The target is a sigma factor from Clostridium perfringens.

Target sequence: MTNEELVVLYQQGDKTALDELLENNDKLIYKVASKFYSDKTSSIEFDDLLQEGRIGFILACSKYDIEYIKRTKFIT

Starting binder: SIEEIIEEVLEELLEELFEELEKAKEEIEEASKEGGLSEEEEERAIRRVKRKLIGEYFERFFLYVLEVEAEAEEEEEEEEEEEN

Backbone model:
């Protein structure tokens, strides 16, 4: 399933969709957290930075405006 | 390409983040001189604000990624419908 389809399910209350979203985007989240990791953030351990990245992704999934997604034939 | 656009946005967001991190650190250091925070209290305050800013910037970036992916999906569907 696409991120867009999973986000719709998640916002409709399907909590298992969130687990799949995190699995499907784990490499992206890790890559972005690695870019955030620098001498300017060095007071923060990488594992904590990675967790902030996961939280930020979850919040984005919660806040995304799914009405644009529902205009497609993929959303019922 | 979509990957190049996303990477360029990430680089711009990181520049903003690093500037905001420095500003937040300076603001806390200045307030600490006036308010009498210990060095330990000052360090904890700086870490807390930095972590909050980092989280906010992650959220902004990932929301943008979701928006771009949705736009690309819509374009693919429109092309398929025109063929039918």
């Amino acid at each position: 399933m696409t991120n867009e389809e999973l986000v719709v399910l998640y916002q409709q209350g399907d909590k298992t969709a969130l687990d799949e979203l995190l699995e499907n985007n784990d490499k992206l989240i890790y890559k972005v957290a690695s870019k955030f990791y620098s001498d300017k953030t060095s007071s923060i351990e990488f594992d904590d930075l990675l967790q902030e990245g996961r939280i930020g992704f979850i919040l984005a999934c919660s806040k995304y405006d799914i009405e644009y997604i529902k205009r497609t034939k993929f959303i019922t | 390409s979509i990957e190049e656009i996303i990477e360029e946005v990430l680089e711009e967001l990181l520049e903003e983040l690093f500037e905001e991190l420095e500003k937040a650190k300076e603001e806390i250091e200045e307030a600490s001189k006036e308010g009498g925070l210990s060095e330990e209290e000052e360090e904890r305050a700086i870490r807390r604000v930095k972590r909050k800013l980092i989280g906010e910037y992650f959220e902004r970036f990932f929301l943008y990624v979701l928006e771009v992916e949705a736009e690309a999906e819509e374009e693919e569907e429109e092309e398929e419908e025109e063929e039918n």

Every structure and every effect on binding described here comes from computation, not from measurement.

## Variant 1

Q: Binder Leu14 rests on target Lys35 and Phe36, and binder Leu17 shares that ring. Binder Glu69 hydrogen-bonds to target Asn3, near target Glu4. What do Leu14→Met, Leu17→Met and Glu69→Ala do?

A: Predicted affinity hardly moves, so the starting design remains the incumbent. Both methionines keep the leucines' contacts. Ala69 loses a hydrogen bond but also a like-charge pairing, effects that may cancel.

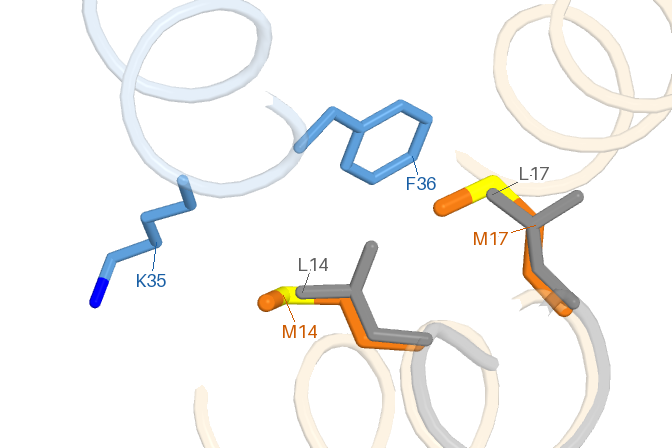
Leu14→Met and Leu17→Met beside target Lys35 and Phe36, with old side chains gray, new ones orange and target residues blue. These views use one predicted model apiece and draw its polar contacts as dashes; the text follows the consensus of the predictions, so the two can differ.

## Variant 2

Q: Binder Leu63 lies against target Tyr64, binder Glu77 grazes target Thr72 and Lys73, and binder Glu81 has no steady partner. What follows from Leu63→Phe, Glu77→Ser and Glu81→Gln?

A: Expected affinity is similar, and the incumbent stays. Phe63 reaches target Ala60 and Lys63 as well as Tyr64, without evident benefit. Neither new polar residue engages the target.

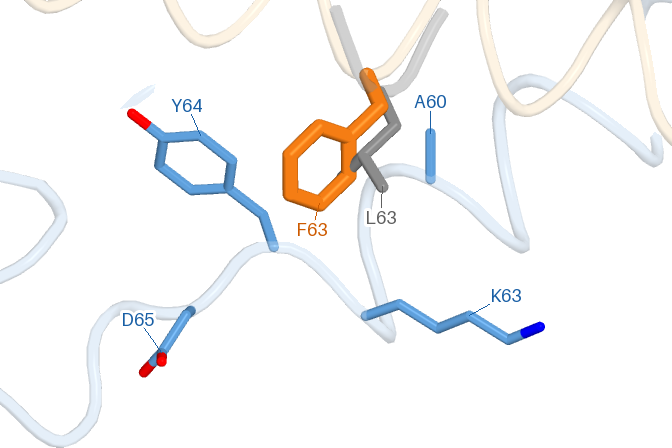
Leu63→Phe near target Ala60, Lys63 and Tyr64.

## Variant 3

Q: Binder Val9 makes no lasting contact, while Leu14 meets target Lys35 and Phe36, and binder Glu67 meets target Tyr64. How do Val9→Gly, Leu14→Ala and Glu67→Arg fare?

A: Predicted affinity rises, and this becomes the incumbent. Ala14 keeps both partners, Arg67 only brushes target Tyr64, and Gly9 stays out of contact. Binder Leu10 gains target Val32, binder Phe18 gains target Phe36, and binder Glu7 switches its salt bridge from target Lys35 to Lys31. The smaller alanine may let the first helix settle differently, though no replacement is tested alone.

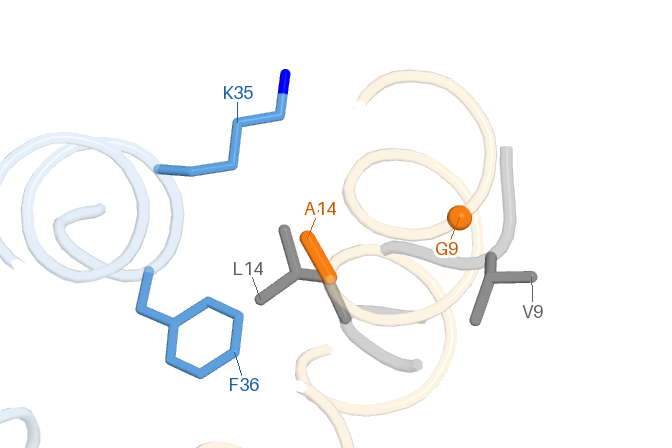
Leu14→Ala and Val9→Gly with target Lys35 and Phe36.

## Variant 4

Q: Binder Leu10 contacts target Val32 and Lys35, while binder Leu63 and Leu66 share target Ala60 and Tyr64. What happens with Leu10→Gln, Leu63→Trp and Leu66→Lys?

A: This is expected to be a much weaker binder. The pose shifts: Gln10 hydrogen-bonds to target Lys31, Trp63 meets target Tyr64 and Ile69, and Lys66 disengages. A charge facing a nonpolar patch plausibly contributes.

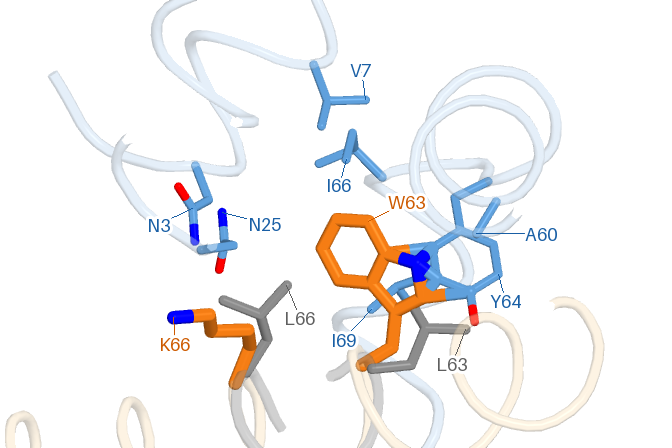
Leu63→Trp and Leu66→Lys near target Ala60, Tyr64 and Ile69, with the old binder overlaid on the new pose.

## Variant 5

Q: Binder Leu10 touches target Val32 and Lys35, binder Glu69 bonds to target Asn3, and binder Ala70 skims target Glu4 and Tyr64. What about Leu10→Asn, Glu69→Arg and Ala70→Gly?

A: Predicted affinity falls. Asn10 keeps the same neighbours, and Arg69 bonds to target Asn25 instead. Asparagine's polarity and glycine's tendency to loosen helices are both possible causes.

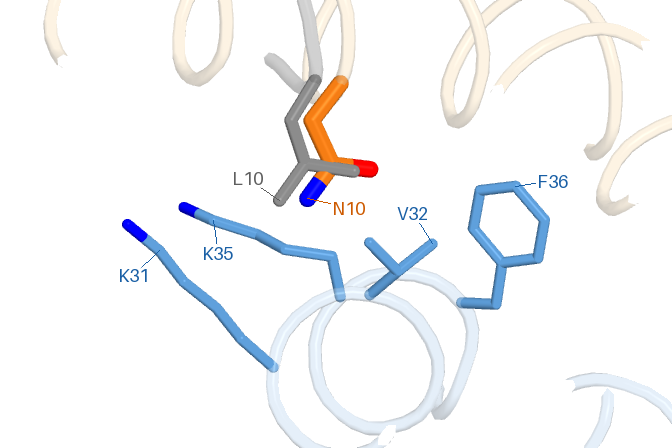
Leu10→Asn beside target Val32 and Lys35.

## Variant 6

Q: Binder Phe61 sits on target Val32, whereas binder Glu74 and Glu78 lack steady partners. Do Phe61→Tyr, Glu74→Leu and Glu78→Gln matter?

A: Modelled affinity stays about level, and the incumbent stands. Tyr61 preserves the contact, suggesting that either ring serves. Leu74 picks up target Thr72 and Lys73 without a net gain.

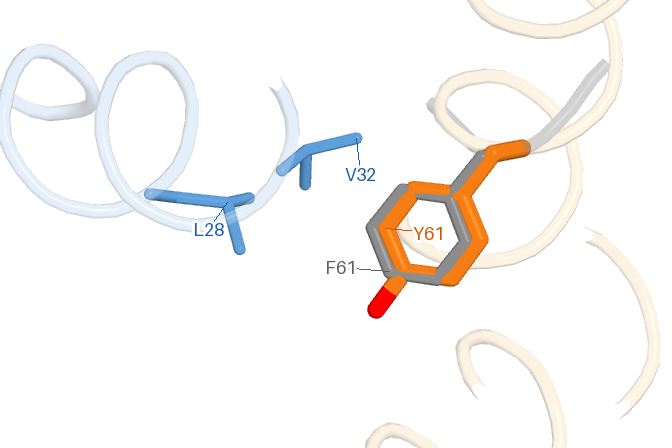
Phe61→Tyr near target Leu28 and Val32.

## Variant 7

Q: Binder Leu66 covers target Val7, Ala60 and Tyr64. Binder Leu10 meets target Val32 and Lys35, and binder Glu69 bonds to target Asn3. What comes of Leu10→Met, Leu66→Asp and Glu69→Trp?

A: Together they are expected to reduce affinity. Met10 adds target Lys31, but Asp66 retains only target Tyr64, and Trp69 finds no partner. As with lysine, charge at position 66 probably suits the patch poorly.

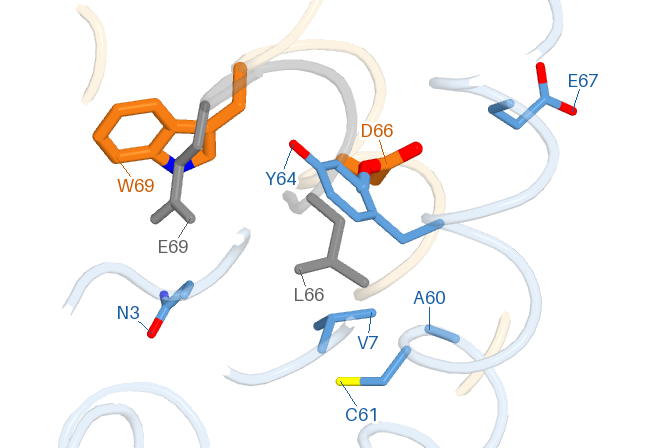
Leu66→Asp and Glu69→Trp with target Asn3, Val7, Ala60 and Tyr64.

## Variant 8

Q: Binder Glu7 pairs with target Lys31, binder Phe61 contacts target Val32, and binder Glu73 lies near target Glu4. How do Glu7→Pro, Phe61→Ile and Glu73→Asp compare?

A: Predicted affinity falls sharply. Pro7 loses the salt bridge and may distort the first helix. Ile61 touches target Val32 and Phe36, though the missing ring could also matter. Asp73 keeps the like-charge pairing.

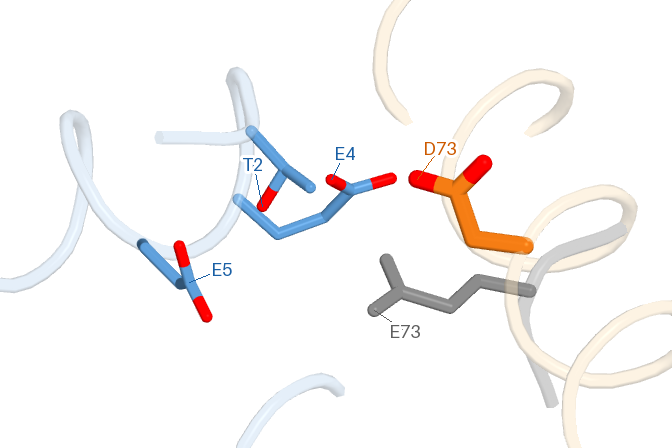
Glu73→Asp near target Thr2, Glu4 and Glu5.

## Variant 9

Q: Binder Phe58 nestles among target Val32, Ala33, Phe36, Leu49, Glu52 and Gly53. Binder Leu66 covers target Val7, Ala60 and Tyr64, and binder Ala70 grazes target Glu4 and Tyr64. What do Phe58→Ser, Leu66→Phe and Ala70→Tyr bring?

A: Little changes in expected affinity, so the incumbent remains. Ser58 makes only glancing contacts, while Phe66 meets target Phe57, Ala60, Cys61 and Tyr64, and Tyr70 meets target Glu4 and Ile66. The new rings may offset the lost one.

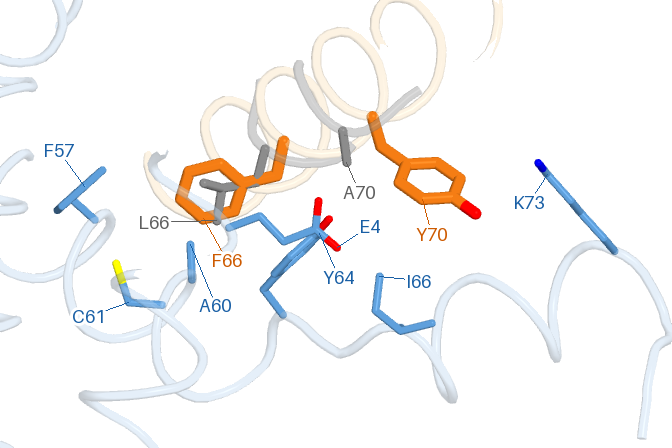
Leu66→Phe and Ala70→Tyr with target Glu4, Phe57, Tyr64 and Ile66.

## Variant 10

Q: Binder Glu7 pairs with target Lys31, binder Arg51 leans on target Glu52, and binder Leu66 covers target Val7, Ala60 and Tyr64. What follows Glu7→Asp, Arg51→Gln and Leu66→Ile?

A: Computed affinity is essentially unchanged, as is the incumbent. Asp7 keeps the salt bridge and Ile66 keeps target Ala60 and Tyr64, so similar chemistry apparently suffices. Gln51 scarcely reaches target Glu52.

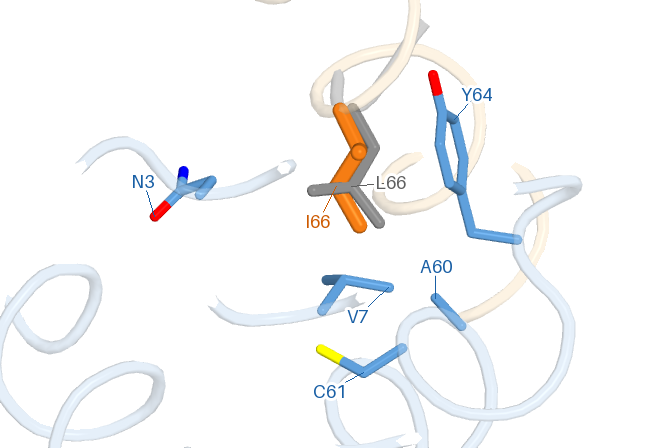
Leu66→Ile near target Val7, Ala60 and Tyr64.

## Variant 11

Q: Binder Glu59 touches target Leu59 and forms a salt bridge with target Lys63. Binder Ala70 skims target Glu4 and Tyr64, and binder Glu77 is unengaged. How do Glu59→Lys, Ala70→Ile and Glu77→Asp perform?

A: A weaker binder is expected. Lys59 keeps target Leu59 but loses the salt bridge, while Ile70 presses on target Glu4 and Tyr64. Charge reversal is a likely cause, although isoleucine may contribute.

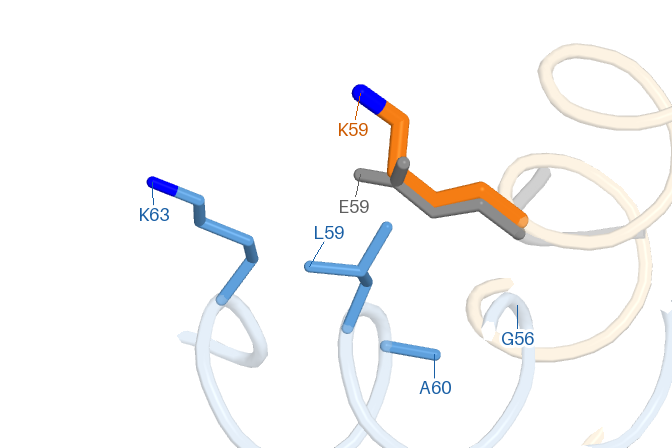
Glu59→Lys beside target Leu59 and Lys63.

## Variant 12

Q: Binder Leu21 brushes target Lys40 and Thr41, binder Tyr57 rests on target Phe36, and binder Glu78 is unengaged. What results from Leu21→Tyr, Tyr57→Pro and Glu78→Ile?

A: Affinity is predicted to fall. Tyr21 reaches target Ile44, but binder Pro57 and Phe18 both lose target Phe36. Proline removes an aromatic contact and probably disturbs the second helix.

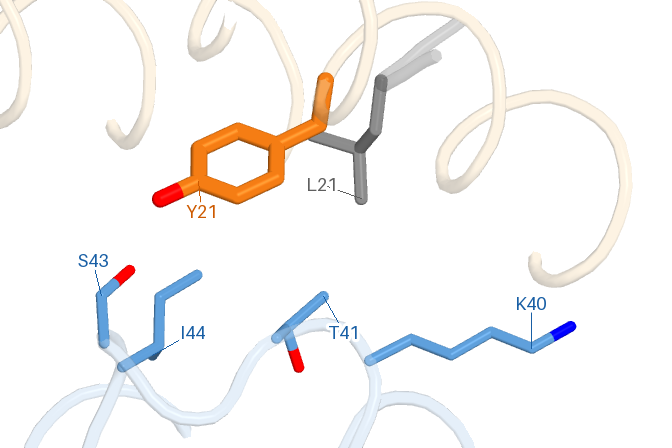
Leu21→Tyr near target Lys40, Thr41 and Ile44.

## Variant 13

Q: Binder Leu17 and Tyr57 both touch target Phe36. Binder Phe62 lies among target Leu28, Ile29, Val32, Gly53, Gly56 and Phe57. What do Leu17→Ile, Tyr57→Leu and Phe62→Asn do?

A: They are expected to reduce affinity greatly. The binder cannot be placed reliably, so contacts offer no explanation. Taking a large ring out of a hydrophobic pocket is a plausible but unproven cause.

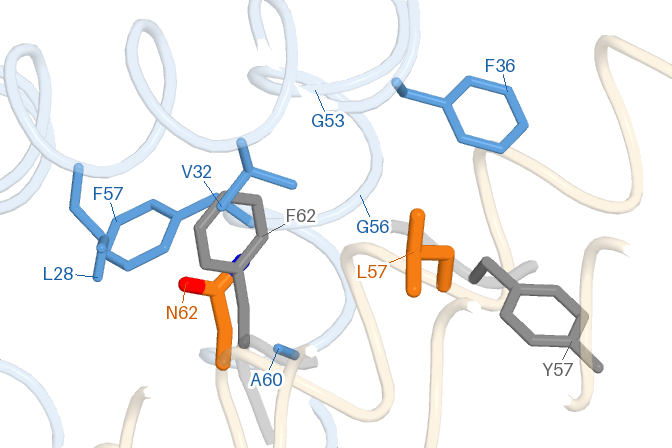
Phe62→Asn and Tyr57→Leu with target Leu28, Val32, Phe36 and Phe57.

## Variant 14

Q: Binder Leu17 meets target Phe36, binder Ala70 grazes target Glu4 and Tyr64, and binder Glu78 has no partner. What about Leu17→Met, Ala70→Leu and Glu78→Asp?

A: Predicted affinity falls. Met17 keeps its contact, and Leu70 lies against target Glu4, Tyr64 and Ile69. These contacts do not account for the decline.

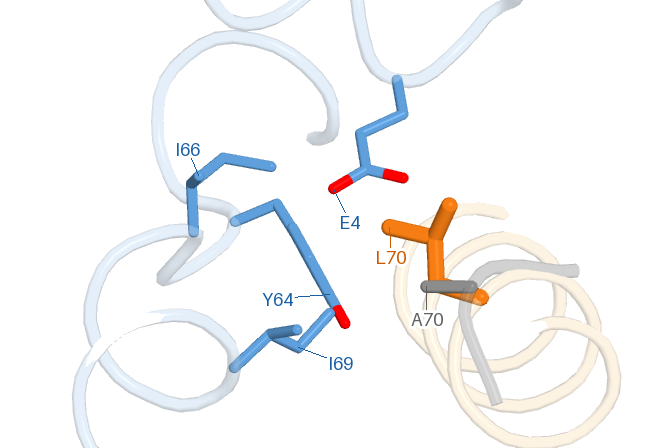
Ala70→Leu near target Glu4, Tyr64 and Ile69.

## Variant 15

Q: Binder Leu13 and Glu15 make no steady contacts, and binder Glu69 bonds to target Asn3. What happens with Leu13→Ala, Glu15→Arg and Glu69→Gln?

A: The set is expected to enhance affinity and is carried into a new incumbent. Ala13 now touches target Phe36, Arg15 remains unengaged, and Gln69 keeps the hydrogen bond. Closer packing or less negative charge near target Glu4 may help, but their shares cannot be separated.

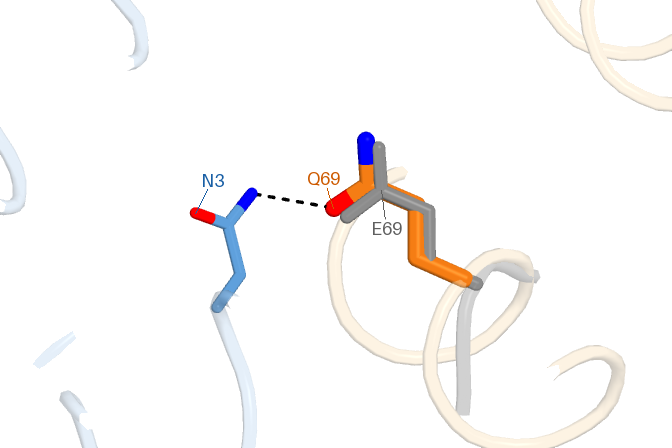
Glu69→Gln beside target Asn3.

## Variant 16

Q: Binder Leu17 and Tyr57 contact target Phe36, and binder Arg51 forms salt bridges with target Asp48 and Glu52. How do Leu17→Asn, Arg51→Leu and Tyr57→His fare?

A: A far weaker binder is expected. Leu51 touches target Ile44 and Glu52 but forms no salt bridge. Asn17 and His57 still meet target Phe36, while binder Ala13 loses it. Since Gln51 is tolerated in variant 10, the more polar surroundings of that ring may matter most.

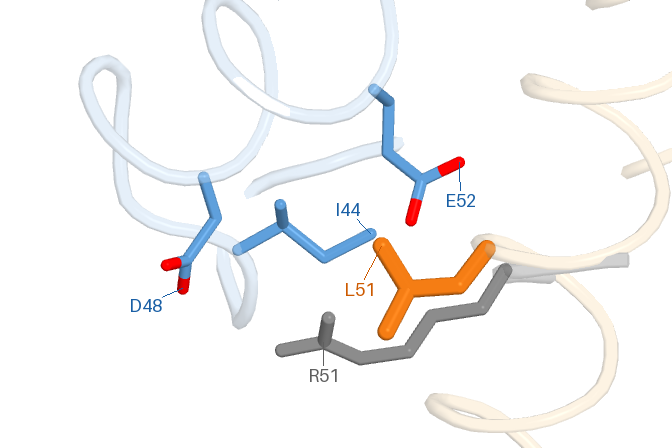
Arg51→Leu near target Ile44, Asp48 and Glu52.

## What the predictions favor

The best design is variant 15, which carries Val9→Gly, Leu13→Ala, Leu14→Ala, Glu15→Arg, Glu67→Arg and Glu69→Gln and has a confidently predicted interface.

Final binder: SIEEIIEEGLEEAARELFEELEKAKEEIEEASKEGGLSEEEEERAIRRVKRKLIGEYFERFFLYVLRVQAEAEEEEEEEEEEEN

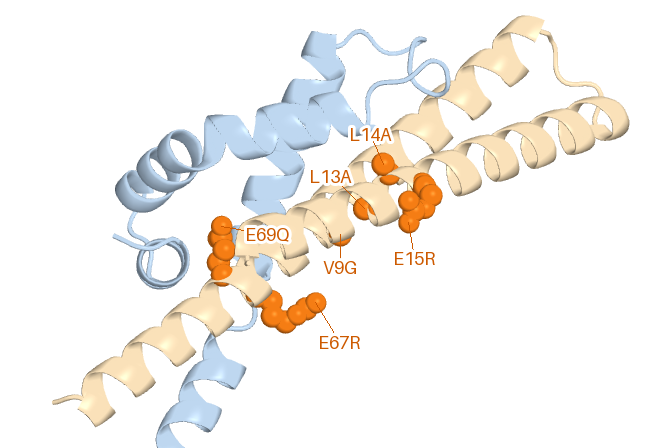
The final complex, with the target pale blue, the binder pale orange and side chains that differ from the start as orange spheres.

Because replacements come in groups, preferences at single positions are inferences. The predictions favor a hydrophobic core, with binder Phe58, Phe62 and a ring at 61 around target Val32, although Phe58 can be spared when rings are added at 66 and 70. Target Phe36 appears to suit small binder residues at 13 and 14 alongside Leu17, Phe18 and Tyr57. Binder position 10 does best as leucine, and 66 accepts leucine, isoleucine or phenylalanine.

Around this core, the predictions favor acids at binder positions 7 and 59, facing target Lys31 and Lys63, and glutamine at 69, facing target Asn3. They disfavor charge at binder position 66, lysine at 59, proline within the helices and small polar residues at 10, 17 or 62. Extra bulk at 63 or 70 can add contacts, but brings no evident gain in predicted affinity.